Biochemist: What surface does this nanobody cover on its target, a Chloroflexota protein of the carboxymuconolactone decarboxylase family?

Structural biologist: A charged helix near the N-terminus, and two patches further along where helices meet loops. All the structures and binding effects we discuss are computed, not measured.

Biochemist: We number each chain sequentially, without an antibody scheme.

The target: MDTREARLERGRARRRELWGPEPPLDPSDPAYELQELMTEVLFGEVWSRPGLDVRSREIATLAALTVLGREPQLRSHIQAALNIGLTRQEITEILMQMAFYGGLPAALNALRVAREVFTERGIQAERLS

The starting nanobody, our first reference: EVQLVESGGGTVQPGGSLRLSCEVSGTGFRIHSMGWDRQAPGKQRELVATINIFGIIFYADSVKGRFAISRDKDKNTVYLEMNNLKPEDTAVYYCDVGTRRGGKTYLDYSWGQGTQVTVSS

The two are predicted to dock like this:
């Protein structure tokens, strides 16, 4: 039977794959219990189900965050997307496509967030070879 | 079935340099990431640096600019070049590896036995 501790361990491993090293959760943070629940259930269960790979889950997440205008989470997930191998071009295509499902302002805002992340990482538009 | 062999630890003076290496061997898995953790006496283990198969590198804030991680894809070997070492870098350094076995969508992590790094005057 799957235990809470096993789910937490999987969730921590998934988070490490997505964002690398992270500071320990701060128990005094107002969001502490939600962050622990996210680690256990969102990352330890939902993101660990075998029916969809991590790349496809990240694509779906980017689309949702773009349409809903959740820019802090979008920034975090653009970083995760790069970390698991999505390219600048792929991320740009995902966000641009959302103009027709969430509106042009949502997509333009999301593309601005992406540009900021690409700049922080020194990622330039690739020349085709 | 994952086997990790660390080497390169030792004692150096402050400001000195060391290079750690870790060779990963075994069958039945695909390597996704390799890295280094450390644990100083009386402290919790902390992740120092990691590199994944896409070449994405992470460093702890305390080592940025001083440590450099690299890997040799052909030999399944990861290196940690440690420069400008400080007494607070004294710790046991553990090689870590993230692997994926068939049918799983998440990584399993394994650690080596560790190699001691001591920085003292």

If Y106S, L107I and Y109N in CDR3 were the only differences, would predicted binding stay the same?

Structural biologist: No, it would decrease. In the reference, Y106 rests against the target's R10 and S48, L107 against E17, and Y109 against A13 and R16. The mutant has no reliable placement. Losing two aromatic rings may matter, but the substitutions can't be separated.

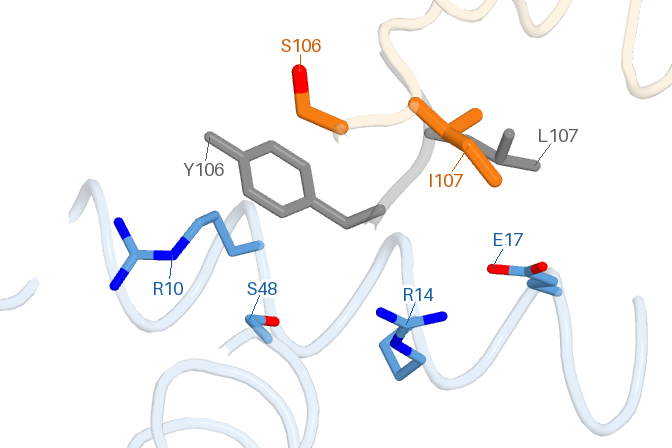
Y106S and L107I, overlaid on the earlier pose near target R10, R14, E17 and S48, with old side chains gray, new ones orange and target residues blue. These views use one predicted model apiece and draw its polar contacts as dashes; only those that persist from model to model count as bonds in the text.

Biochemist: Does the T105P mutant, also in CDR3, hold on as well?

Structural biologist: No, it is predicted to hold on less well. T105 hydrogen-bonds with the target's R14 and the backbone of S48, and touches P50. Proline lacks both a hydroxyl and a backbone NH, which may be why the pose becomes uncertain here.

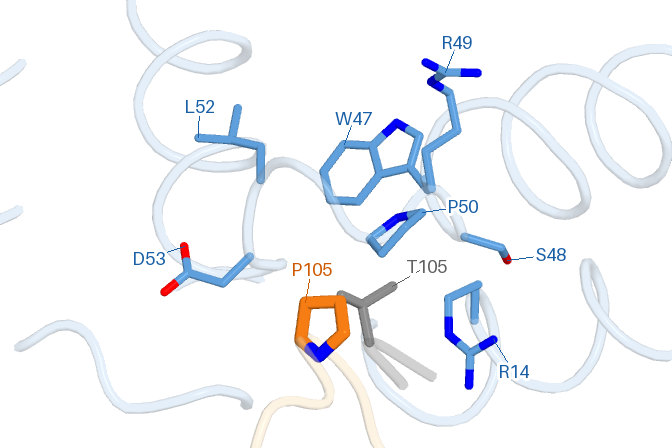
T105P beside target R14, S48 and P50.

Biochemist: Does H32Y in CDR1 damage binding?

Structural biologist: It does; predicted binding suffers. H32 only grazes the target's E17, and with tyrosine no dependable pose emerges. So faint a contact doesn't explain the loss.

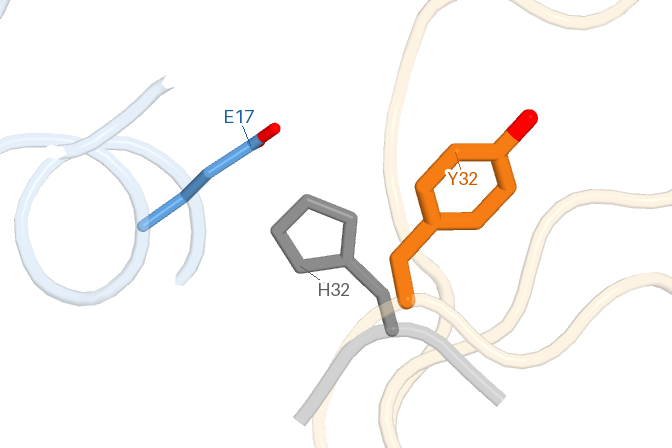
H32Y near target E17.

Biochemist: Does N52M in CDR2 improve recognition?

Structural biologist: No, modelled recognition worsens. N52 hydrogen-bonds to the backbone of the target's N83. Methionine cannot stand in for that amide, a plausible reason the mutant isn't placed with confidence.

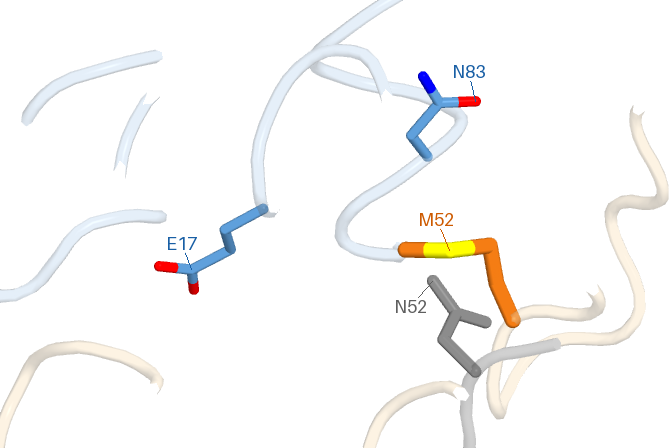
N52M with target E17 and N83.

Biochemist: Quick check on G102S in CDR3: gain, loss or wash?

Structural biologist: A predicted wash. Neither glycine nor serine keeps steady contact with the target. The starting design remains the reference.

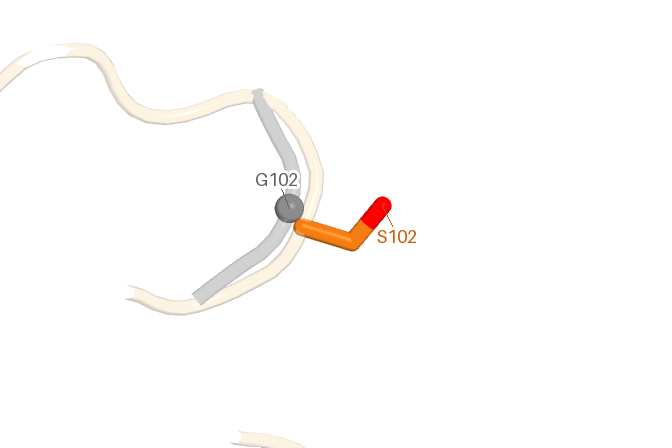
G102S, with no target residue close enough to draw.

Biochemist: With only F58L changed, in CDR2, would binding stay the same?

Structural biologist: No, it is predicted to increase greatly. F58 lies against the target's W19, G20, P21 and N83, while leucine keeps only N83. However, two framework residues gain contacts: D37 forms a salt bridge with the target's R16, and L47 reaches G20. The smaller side chain perhaps lets the framework settle closer. This mutant becomes the reference.

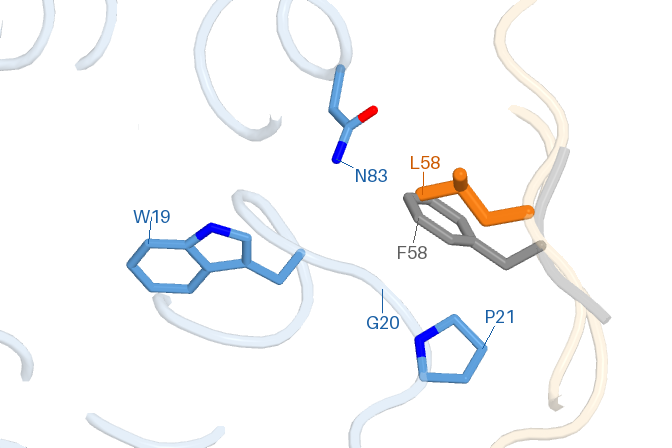
F58L beside target W19, G20, P21 and N83.

Biochemist: On that background, does T105P hold on as well as the reference?

Structural biologist: Yes, and better, by prediction. Here T105 hydrogen-bonds with the target's R14 and R49 and packs against P50 and D53. Proline gives up those bonds, keeps the packing and adds a main-chain hydrogen bond with V54. The binder's Y106 now leans on R14, and L107's backbone bonds to R14 and E17.

The same substitution scored worse before F58L, so proline's rigidity seems to help only once the loop sits differently. It is carried forward.

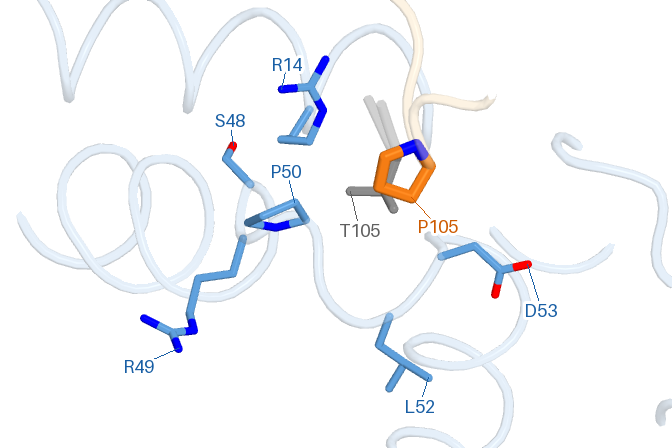
T105P among target R14, R49, P50 and D53.

Biochemist: Does F54D in CDR2 damage binding?

Structural biologist: It does; computed binding suffers badly. F54 covers the target's I84 and G85, and the mutant finds no convincing pose. A small, charged carboxylate is probably a poor partner for that nonpolar patch.

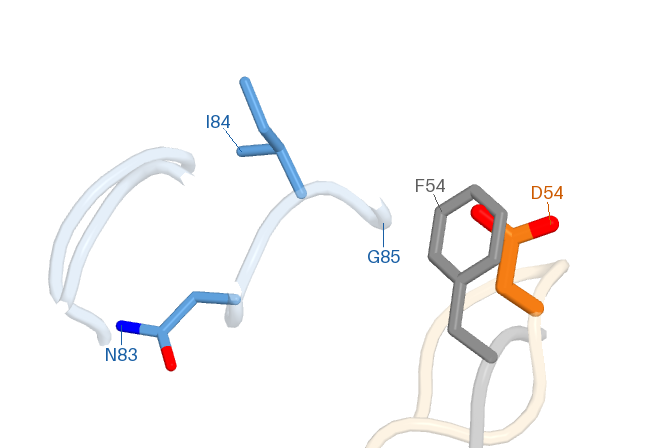
F54D next to target N83, I84 and G85.

Biochemist: Does Y106S alone improve recognition?

Structural biologist: No, predicted recognition worsens sharply. The tyrosine packs against the target's R14 and S48. Serine makes a hydrogen bond to R14 instead, but the neighbouring bonds from P105 to V54 and from L107 to E17 disappear. I infer that the ring braces this whole stretch of CDR3.

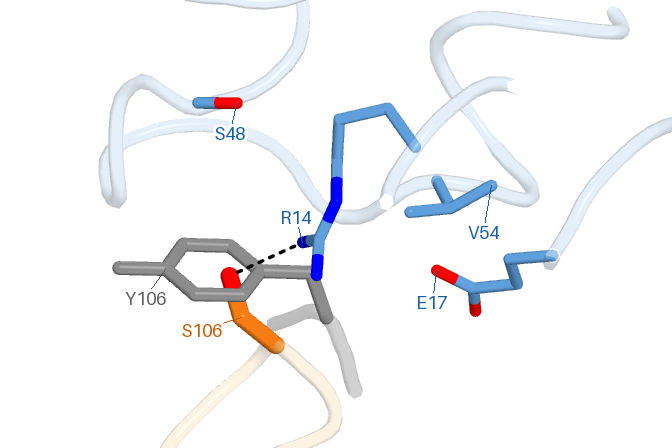
Y106S with target R14, E17, S48 and V54.

Biochemist: And Y109H: gain, loss or wash?

Structural biologist: A large predicted loss. Y109 sits on the target's A13 and R16 and hydrogen-bonds to the backbone of E17. With histidine the pose is unresolved; the shorter side chain may be unable to do both jobs.

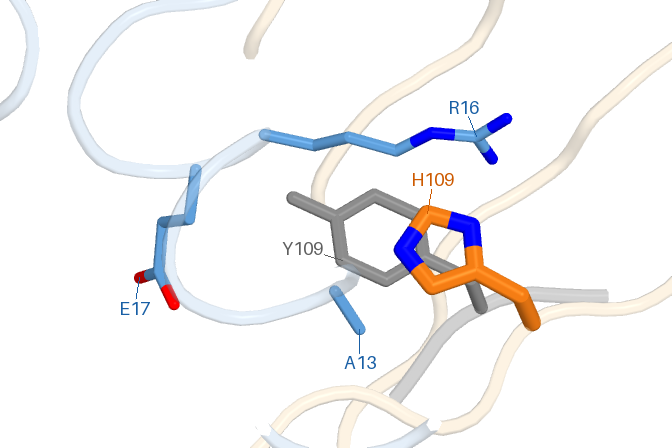
Y109H beside target A13, R16 and E17.

Biochemist: If H32Y came together with T99I and L107T in CDR3, would binding stay the same?

Structural biologist: No, it is expected to increase. Positions 32 and 99 have no lasting target contact before or after. T107 keeps leucine's backbone bonds to the target's R14 and E17 and its packing on E17, and adds another hydrogen bond to E17, as a hydroxyl can. The binder's R100 also gains a salt bridge with E17, and Y106 a bond to S48's backbone.

No substitution can be credited alone, and H32Y by itself was unfavourable in the starting design. All three enter the reference.

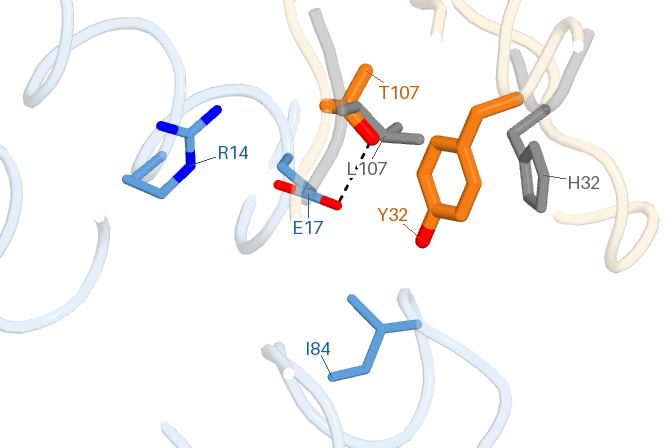
L107T and H32Y with target R14, E17 and I84.

Biochemist: Does a mutant with I56S in CDR2, plus P105I and Y106T, hold on as well?

Structural biologist: No, far less well in the model, with no trustworthy pose. In the reference, I56 packs against the target's N83, P105 engages P50, D53 and V54, and Y106 engages R14 and S48. Removing the tyrosine echoes Y106S, but any of the three could contribute.

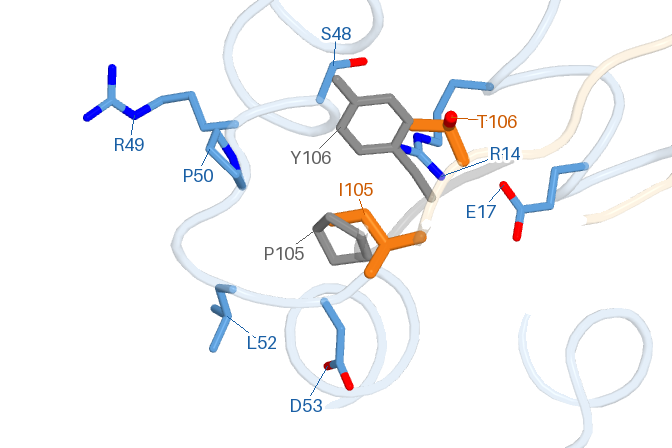
P105I and Y106T near target R14, S48, P50 and D53.

Biochemist: Do F54L, T107S and D108E together damage binding?

Structural biologist: They do; predicted binding drops steeply. Leucine only brushes the target's I84 and G85, which phenylalanine covers. S107 retains the hydrogen bonds but, lacking threonine's methyl, no longer packs on E17. Position 108 in CDR3 hardly reaches R14 either way. Lost packing is a likely cause, though I can't apportion it.

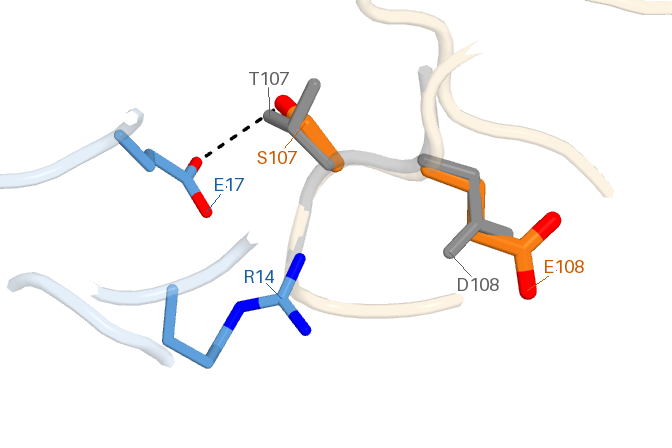
T107S and D108E near target R14 and E17.

Biochemist: Does F54Q improve recognition?

Structural biologist: No, computed recognition is much worse. Glutamine scarcely meets the target's I84 and G85, and the binder's Y106 loses its bond to S48. Since glutamine is neutral, charge alone seems not to be the problem at this position; the patch appears to need the broad ring.

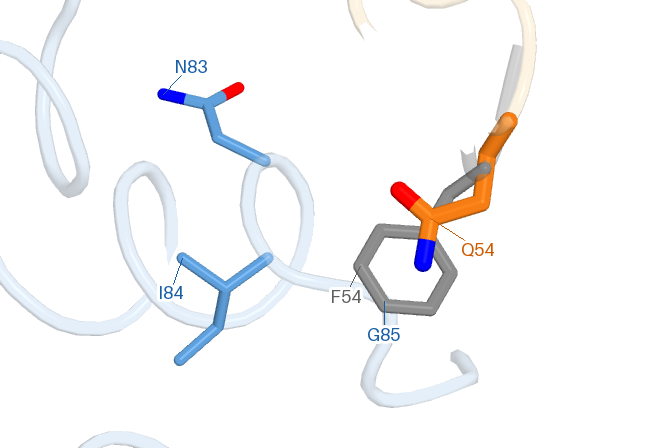
F54Q next to target N83, I84 and G85.

Biochemist: D96L in CDR3: gain, loss or wash?

Structural biologist: A heavy loss, as predicted by the model. D96 forms a salt bridge with the target's R16. Leucine cannot pair with that charge, presumably why the mutant's placement is doubtful.

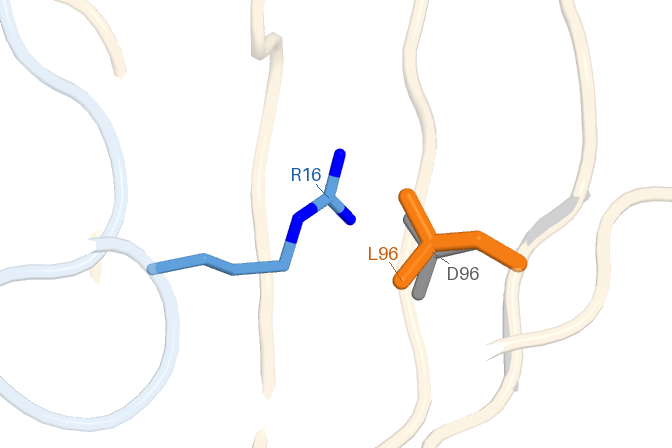
D96L, overlaid on the earlier pose near target R16.

Biochemist: Which design comes out best?

Structural biologist: The one carrying H32Y, F58L, T99I, P in place of T105, and L107T. Its modelled interface is confident, and its predicted binding is far better than the start's.

Its sequence: EVQLVESGGGTVQPGGSLRLSCEVSGTGFRIYSMGWDRQAPGKQRELVATINIFGIILYADSVKGRFAISRDKDKNTVYLEMNNLKPEDTAVYYCDVGIRRGGKPYTDYSWGQGTQVTVSS

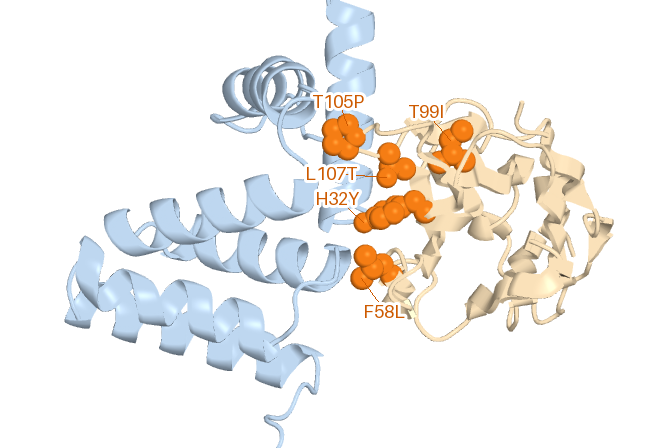
The final complex, with the target pale blue, the binder pale orange and side chains that differ from the start as orange spheres.

Biochemist: So what does this target want from a binder?

Structural biologist: Along its charged helix, the predictions favor complementary partners: the binder's D37 and D96 for R16, and R100 and T107 for E17, though T107's benefit isn't isolated. They favor aromatic rings at 54, over I84 and G85; at 106, against R14 and S48; and at 109, on A13 and R16. Near the target's N83, they favor a hydrogen-bonding asparagine at 52 and leucine rather than phenylalanine at 58. With that leucine present, proline at 105 suits the target's P50 loop.

They argue against shrinking the rings at 54, 106 and 109, or putting hydrophobic side chains in place of N52 and D96.